The starting design is a helical minibinder of 94 residues, and its target is a DUF4878 domain-containing protein from Micromonosporaceae. Every structure and outcome here comes from prediction, and none from measurement.

Target sequence: MERSGPVYPTGAADQGSPSPAGEQPGRDDHDHEQPSADPPPPAQAAPVAAAFAAAWARPDLPPLAWWQGVAVRCDEGFAQALRTVDPSRVPATRVTGRPVEKQAPKDGAAVYEVATDAGGLTVTLAAVNGRWLVTGNDFTRSVSP

Starting binder sequence: GLSPEERAEAIRKIREELREARRLLRRLRRAEPGSEEAERIKLKFDYPAYQIANKLYRITGKFRPARRIMAGASRGEYPRVLRRLERLLRRVEQ

Predicted complex (target, then binder):
Amino acid sequence: MERSGPVYPTGAADQGSPSPAGEQPGRDDHDHEQPSADPPPPAQAAPVAAAFAAAWARPDLPPLAWWQGVAVRCDEGFAQALRTVDPSRVPATRVTGRPVEKQAPKDGAAVYEVATDAGGLTVTLAAVNGRWLVTGNDFTRSVSP
Amino acid sequence: GLSPEERAEAIRKIREELREARRLLRRLRRAEPGSEEAERIKLKFDYPAYQIANKLYRITGKFRPARRIMAGASRGEYPRVLRRLERLLRRVEQ
Repeated sequence: MERSGPVYPTGAADQGSPSPAGEQPGRDDHDHEQPSADPPPPAQAAPVAAAFAAAWARPDLPPLAWWQGVAVRCDEGFAQALRTVDPSRVPATRVTGRPVEKQAPKDGAAVYEVATDAGGLTVTLAAVNGRWLVTGNDFTRSVSP
Repeated sequence: GLSPEERAEAIRKIREELREARRLLRRLRRAEPGSEEAERIKLKFDYPAYQIANKLYRITGKFRPARRIMAGASRGEYPRVLRRLERLLRRVEQ
């Protein structure tokens, strides 16, 4: 069984394209999967989470417009995954609070929660080529009174 | 870290997403290679894979394993991704 050469959905295209798996590292489980060494300033992560949440909470938009709004803040792989989301099923229509740090920027990743009119949106970010990009989200609906 | 309640809820969601990923892989194996249906299924696989990977990151605090899973899904290595997800889930369920 042969391994395909590694392809980083977010990394290979963004960082001046180091070859993902073919760089002859010794025990290569593709250490190049995180080739960017320097994380972007931690203070820049929260605004990206906020901007993502604001674009995400637009169930009024047609699918292409919705996707274009969220994709610009995402790593490439997550942007592609979001193409399968039907925005009319998004339960929130507006952001109601500033991002709250749930996991401080560490090891090239961070987690924020953004309050909305329908619950909390947890946004996960990764450092990719000096930028914070969204790699996932998880929505928890508010308990009705 | 996650409270015990948040952890249990994350694991419950991971189990649901993993069932969906398994279902999608079975459908992909039956679809005609190269067809529009096969390509739609491949795109649909990435979403639960990313969702599970990010929840595992939140549970464990370790992003590197999650990043490997997401990269593998983007490379179309779906059976390998599924095996890694199952292995990691078993570790967090202990």

The binder lays its second helix across a helix and several strands of the target. Binder D46, Y47 and Y50 cover the helical side, around target G77, F78, A81 and V85. Binder Q51 hydrogen-bonds to the backbone of target N137, while N54 and Y57 lie over the strands. From the third helix, F63 and M70 reach target A109, A126 and T135. Binder K13, K55 and R58 all form salt bridges with target D138.

## Trial 1: G61→T and R75→W

Once G61→T and R75→W are in the sequence, predicted affinity is far lower than at the start. Binder position 61, in a loop, only grazes target Q103 as either residue. R75, in the third helix, brushes target Y8, and tryptophan finds no lasting partner.

The binder shifts. Its Y47 gains target L82, but Y57 loses target T124, F63 loses A126 and M70 loses T135. Threonine may strain a loop that needs glycine's flexibility, though either replacement could be responsible.

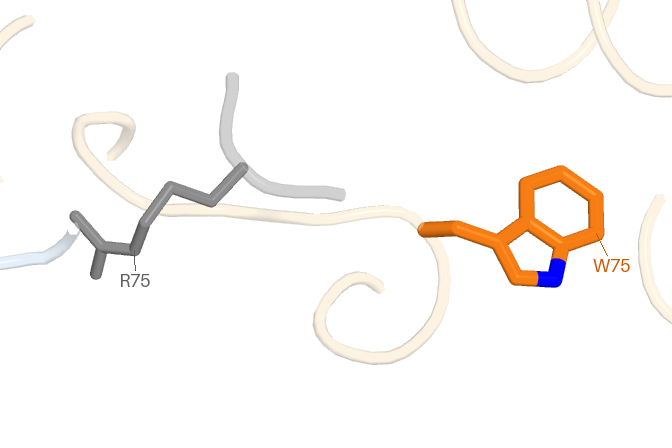
R75→W is shown with the old binder laid onto the new pose and no target residue near enough to draw; in close-ups, old side chains are gray, new ones orange and target residues blue. Only one of the repeated predictions is pictured each time, with dashes for its possible hydrogen bonds; the text follows the consensus of the predictions, so the two can differ.

## Trial 2: Y50→L

If you make Y50→L in this binder, predicted binding drops sharply. In the second helix, Y50 rests against target G77 and F78, and with leucine the binder cannot be placed reliably. Glycine leaves the target's backbone exposed, which suits a flat ring. Leucine keeps the hydrophobic character but probably has the wrong shape for this patch.

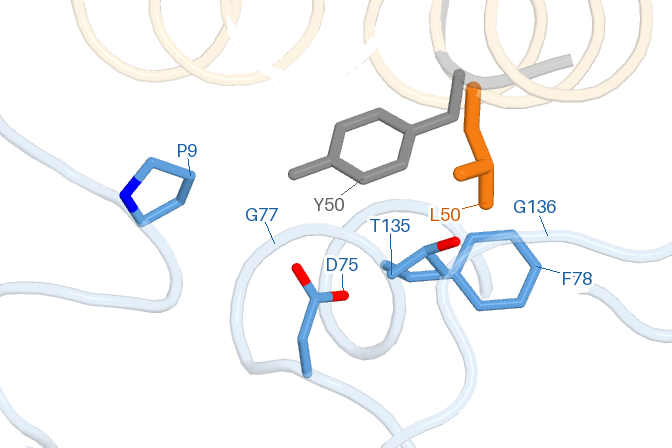
Y50→L is laid onto the earlier pose, near target D75, G77, F78 and T135.

## Trial 3: R68→K and E77→H

For the variant with R68→K and E77→H, the predicted strength of binding stays about the same. Binder R68, in the third helix, only skims target D29, and lysine loses that touch. Loop position 77 has no persistent contact before or after. The pose moves, but these peripheral side chains seem to contribute little. The starting design remains the running best.

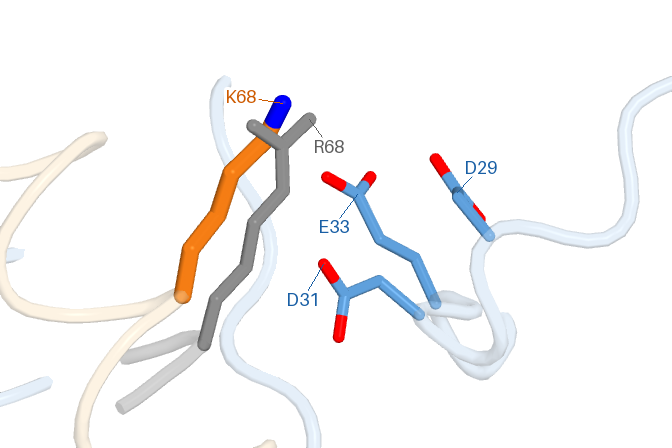
R68→K is shown with target D29, D31 and E33.

## Trial 4: A73→L

Note on A73→L: predicted binding goes up, and this variant becomes the running best. Neither alanine nor leucine at this third-helix position holds a contact with the target. The pose shifts, however, and binder K13 now presses against target D138, L43 meets Q80, and Y50 hydrogen-bonds to D75.

The effect appears indirect. The larger side chain may adjust how the binder's helices sit together, and so how they present other residues to the target.

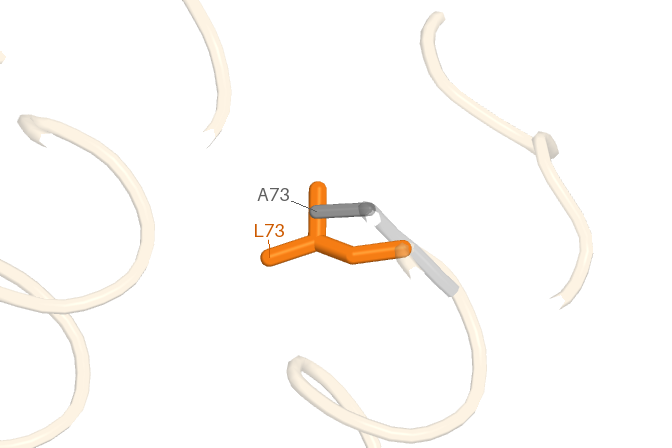
A73→L is shown with no target residue near enough to draw.

## Trial 5: Y47→K and F63→R

Once Y47→K and F63→R join the running best, predicted affinity is much lower, and no dependable pose emerges. Binder Y47 covers target F78, A81 and V85, while F63 covers A109 and A126. Both patches are nonpolar, so putting charges there likely costs hydration without offering a salt bridge in return. The pair does not reveal which replacement matters more.

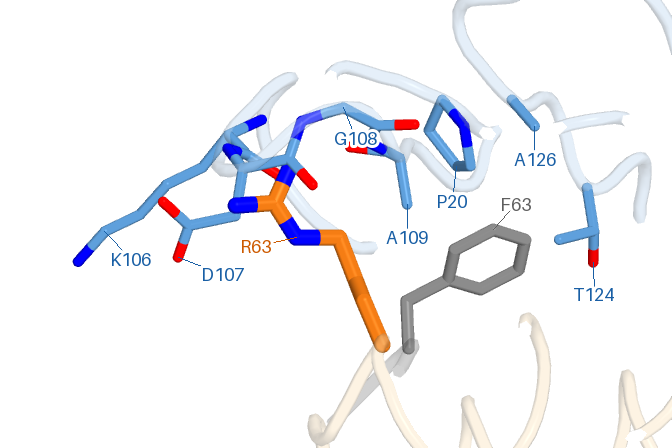
F63→R is laid onto the earlier pose, near target D107, G108, A109 and A126.

## Trial 6: Y50→H and K55→H

If you make Y50→H and K55→H, modelled binding falls steeply, leaving the binder's placement uncertain. In the running best, Y50 bonds to target D75 and covers G77 and F78, and K55, also in the second helix, lies against D138. Histidine is smaller than tyrosine and, unlike lysine, mostly uncharged at neutral pH. Either site could suffer.

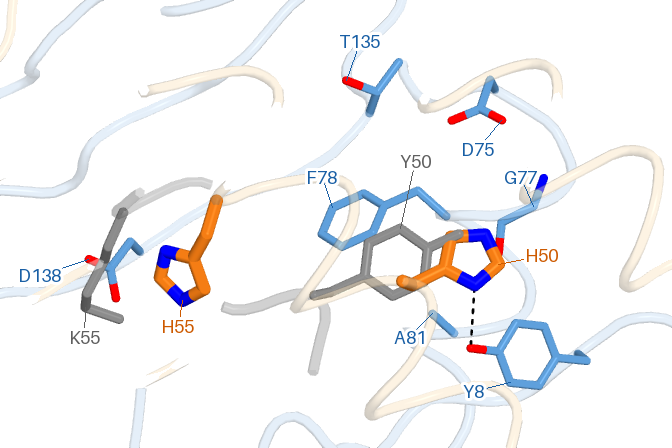
Y50→H and K55→H are shown with target D75, G77, F78 and D138.

## Trial 7: Y50→N

For the Y50→N variant, the predicted strength of binding shrinks greatly, and the complex has no reliable arrangement. Asparagine can donate a hydrogen bond, but it is probably too short to reach target D75 as tyrosine does, and it has no ring to cover G77 and F78.

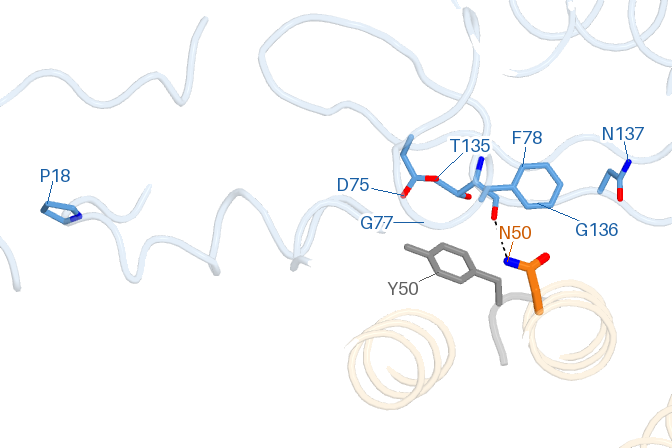
Y50→N is shown with target D75, G77, F78 and T135.

## Trial 8: Y50→W

Note on Y50→W: predicted binding goes down a long way. Tryptophan still covers target G77 and F78 and also reaches T135, but the hydrogen bond to D75 is gone. The binder shifts, and its N54 no longer nestles against target T135. Aromaticity alone seems insufficient, perhaps because the larger ring crowds its neighbours and lacks tyrosine's hydroxyl.

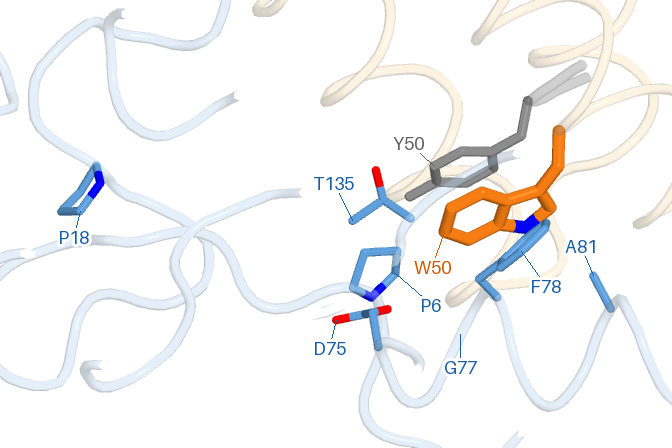
Y50→W is shown with target D75, G77, F78, A81 and T135.

## Trial 9: K42→R and L43→P

Once K42→R and L43→P are in place, predicted affinity is essentially unchanged, so the running best stands. Both lie in the second helix, where position 42 has no regular target partner either way. Proline trades L43's contact with target Q80 for one with T84, and binder K13 loses its snug fit against D138. The new contact may offset the losses, though proline usually disturbs helices and this tolerance deserves caution.

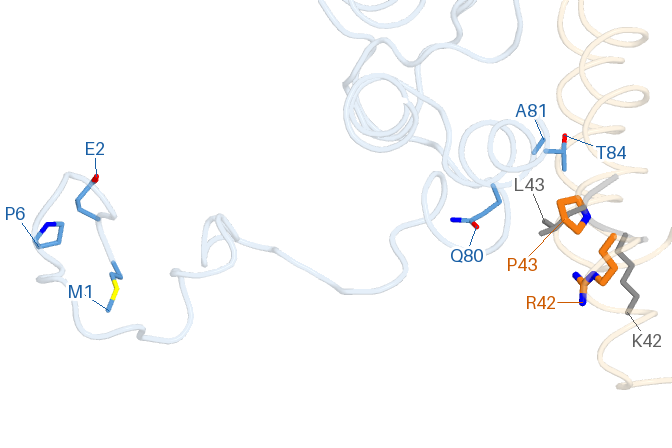
L43→P and K42→R are shown with target Q80, A81 and T84.

## Trial 10: F63→I

If you make F63→I, predicted binding goes down. Phenylalanine spans target A109 and A126, whereas isoleucine keeps only A109. The pose shifts and binder R67 gains a hydrogen bond to the backbone of target G108, apparently too little to compensate. Small alanines leave a shallow nonpolar surface that a broad ring probably covers better.

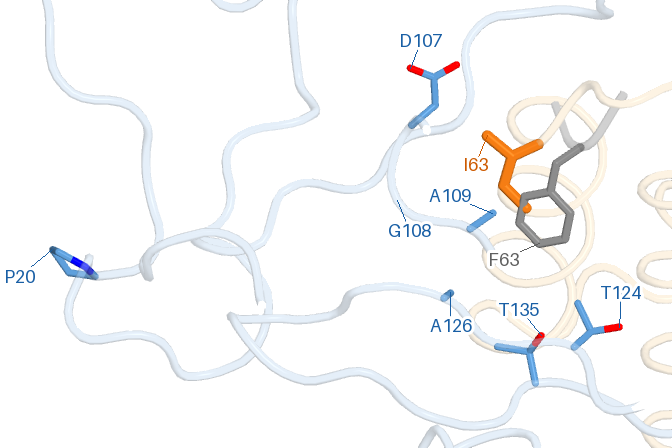
F63→I is shown with target G108, A109, T124 and A126.

## Trial 11: L43→I

For the L43→I variant, the expected strength of binding shrinks. Leucine sits against target Q80, while isoleucine only brushes Q80, A81 and T84 in a shifted pose. Branching near the backbone may keep it from settling against the target helix. Proline, tried alongside K42→R, did make firm contact with T84, so fit seems to matter more than leucine itself.

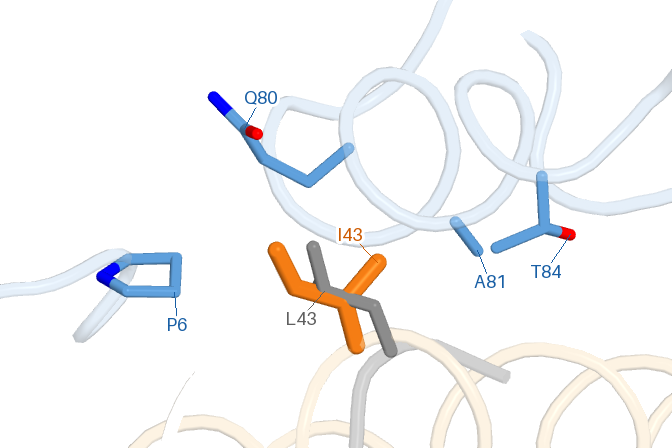
L43→I is shown with target Q80, A81 and T84.

## Trial 12: N54→A and Y57→F

Note on N54→A and Y57→F: predicted binding goes up, and both replacements join A73→L in the running best. At binder position 54, alanine keeps the contact with target T124 but gives up asparagine's packing and hydrogen bonds at T135. F57 loses tyrosine's hydrogen bond to target Q103 while still lying against Q103, A109, V111 and T124. The pose shifts, bringing binder Q51 against target F78.

A hydrogen bond must repay the cost of stripping water from its partners, and these may not have done so. Alanine also favors helices. Both explanations are plausible, but neither replacement is tested alone.

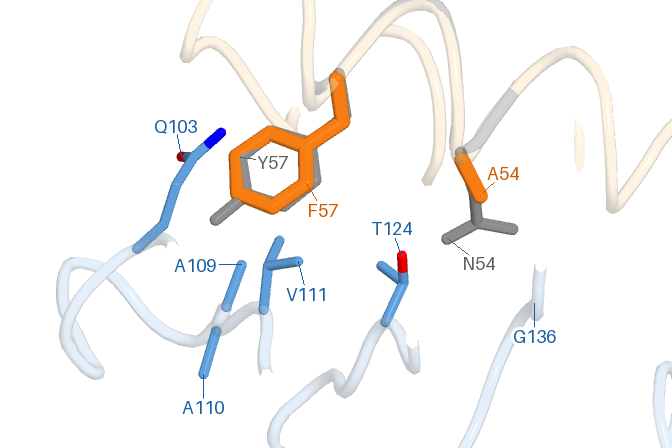
Y57→F and N54→A are shown with target Q103, A109, V111 and T124, the old binder laid onto the new pose.

## Trial 13: K55→D and E77→N

Once K55→D and E77→N are in the sequence, predicted affinity is far lower, with no trustworthy pose. Binder K55 forms a salt bridge with target D138, and aspartate would put like charges together. Since binder E77 sits in a loop without a stable target contact, repulsion at position 55 is the likelier cause, though it is not isolated.

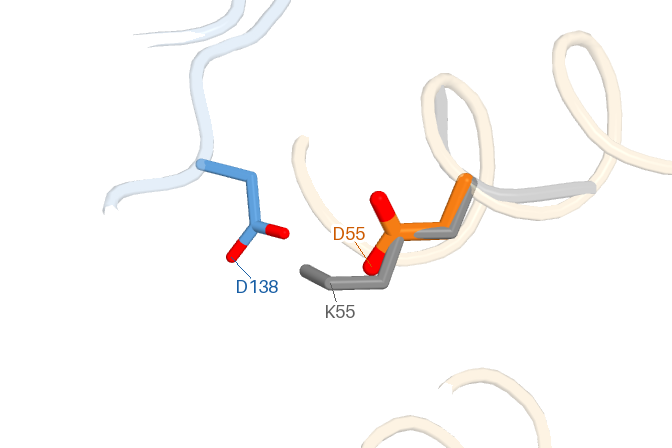
K55→D is laid onto the earlier pose, beside target D138.

## Trial 14: Y50→V

If you make Y50→V, computed binding drops heavily and the binder finds no convincing position. In the running best, Y50 touches target T135 as well as G77 and F78, and bonds to D75. Short, branched valine probably cannot span that surface, and its side chain offers no hydrogen bond.

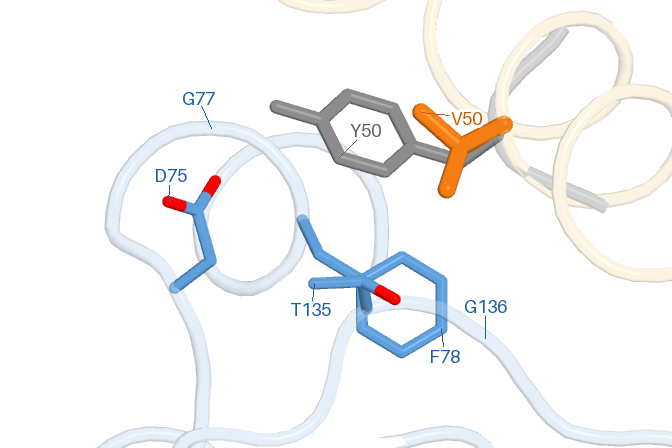
Y50→V is laid onto the earlier pose, near target D75, G77, F78 and T135.

## Trial 15: Y50→M

For the Y50→M variant, the predicted strength of binding shrinks drastically, again without a settled pose. Methionine is long and flexible, but supplies neither a flat face for target G77 and F78 nor a donor for D75. Taken together, the replacements here suggest that tyrosine's size and shape matter. Its hydrogen bond cannot be the whole story, since leucine also fared badly before that bond appeared.

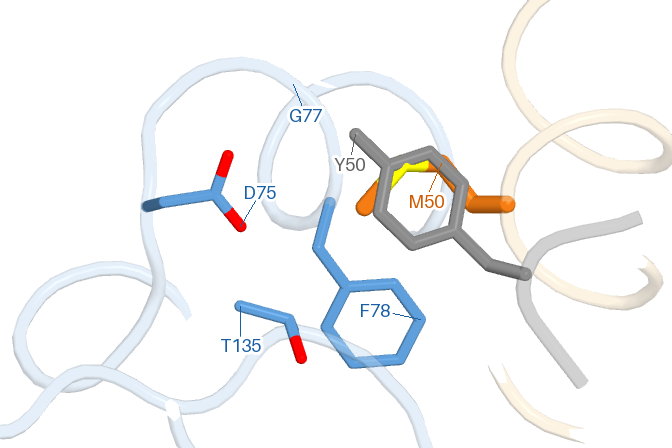
Y50→M is shown with target D75, G77, F78 and T135.

## Trial 16: R80→S

Note on R80→S: predicted binding stays put, and the replacement is not kept. Binder R80, in the fourth helix, makes only glancing contact with target A13, and serine has no consistent partner. Although the pose shifts, so marginal a contact seems dispensable.

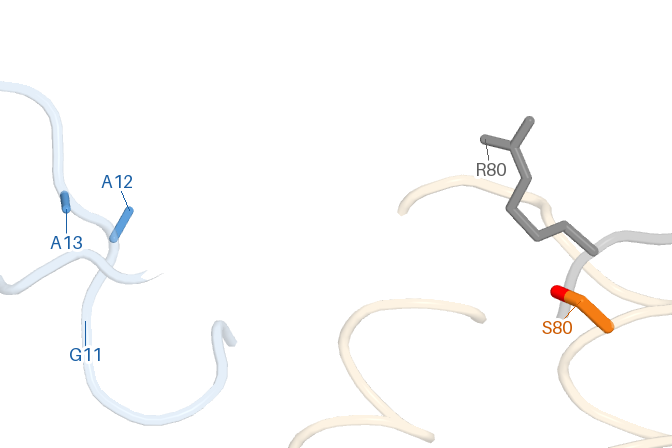
R80→S is shown with target G11, A12 and A13.

## Trial 17: K44→R

Once K44→R is in the sequence, predicted affinity is about the same, and the running best stays. Both residues lean on target T84 from the second helix. With similar charge and a long flexible stem, arginine appears to do the same job as lysine.

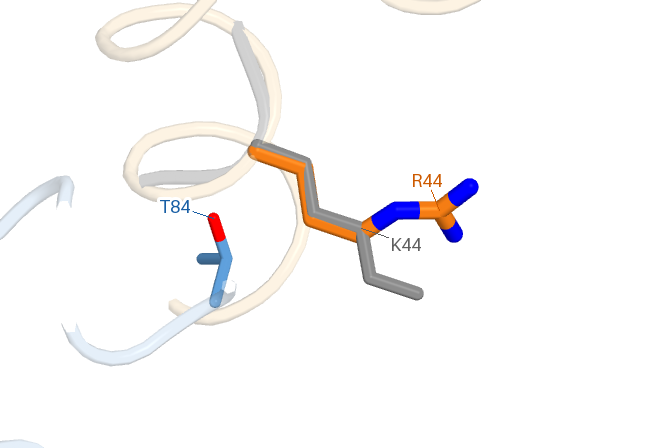
K44→R is shown with target T84, the old binder laid onto the new pose.

## Trial 18: Q51→H and G61→T

If you make Q51→H and G61→T, predicted binding falls sharply, and the pose becomes unreliable. Binder Q51 rests on target F78 and hydrogen-bonds to the backbone of N137, a geometry that rigid histidine may not reproduce. G61 only grazes target Q103, but G61→T also featured in the large predicted loss of trial 1. That casts suspicion on the loop replacement without proving it responsible.

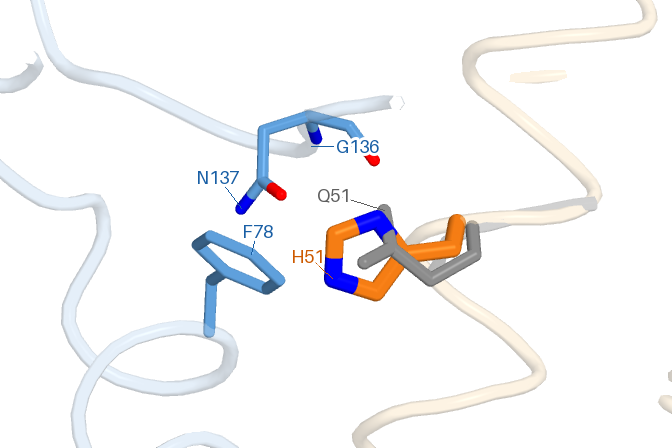
Q51→H is laid onto the earlier pose, near target F78, G136 and N137.

## What the predictions favor

The best design overall comes from trial 12 and carries N54→A, Y57→F and A73→L. It is predicted to bind far better than the start, with a confidently modelled interface.

Final binder sequence: GLSPEERAEAIRKIREELREARRLLRRLRRAEPGSEEAERIKLKFDYPAYQIAAKLFRITGKFRPARRIMAGLSRGEYPRVLRRLERLLRRVEQ

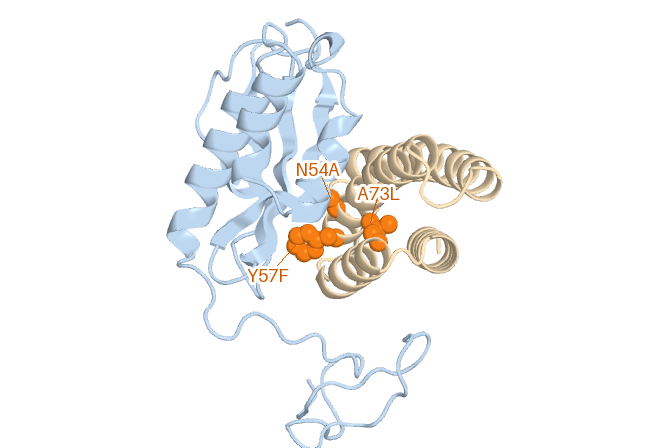
The whole final complex shows the target in pale blue, the binder in pale orange and the side chains that differ from the start as orange spheres.

Against the target's helix, the predictions favor tyrosine at binder position 50, covering G77 and F78 and bonding to D75. Binder Y47 adds a broad ring over target F78, A81, L82 and V85, and Q51 links F78 to the backbone of N137. At the edge, L43 fits against target Q80, and either lysine or arginine serves at position 44.

Over the strands, they favor mostly nonpolar side chains: binder A54 and F57 as a pair around target T124 and V111, F63 across A109 and A126, and M70 at T135. Target D138 is met by positive charge from binder K13, K55 and R58, while R67 bonds to the backbone of target D107. Leucine at binder position 73 appears to help without contacting the target.

The predictions argue against replacing binder Y50 and against isoleucine at 43 or 63. On the weaker evidence of paired replacements, they also discourage charges at 47 and 63, losing the positive charge at 55, histidine at 51 and threonine in place of G61.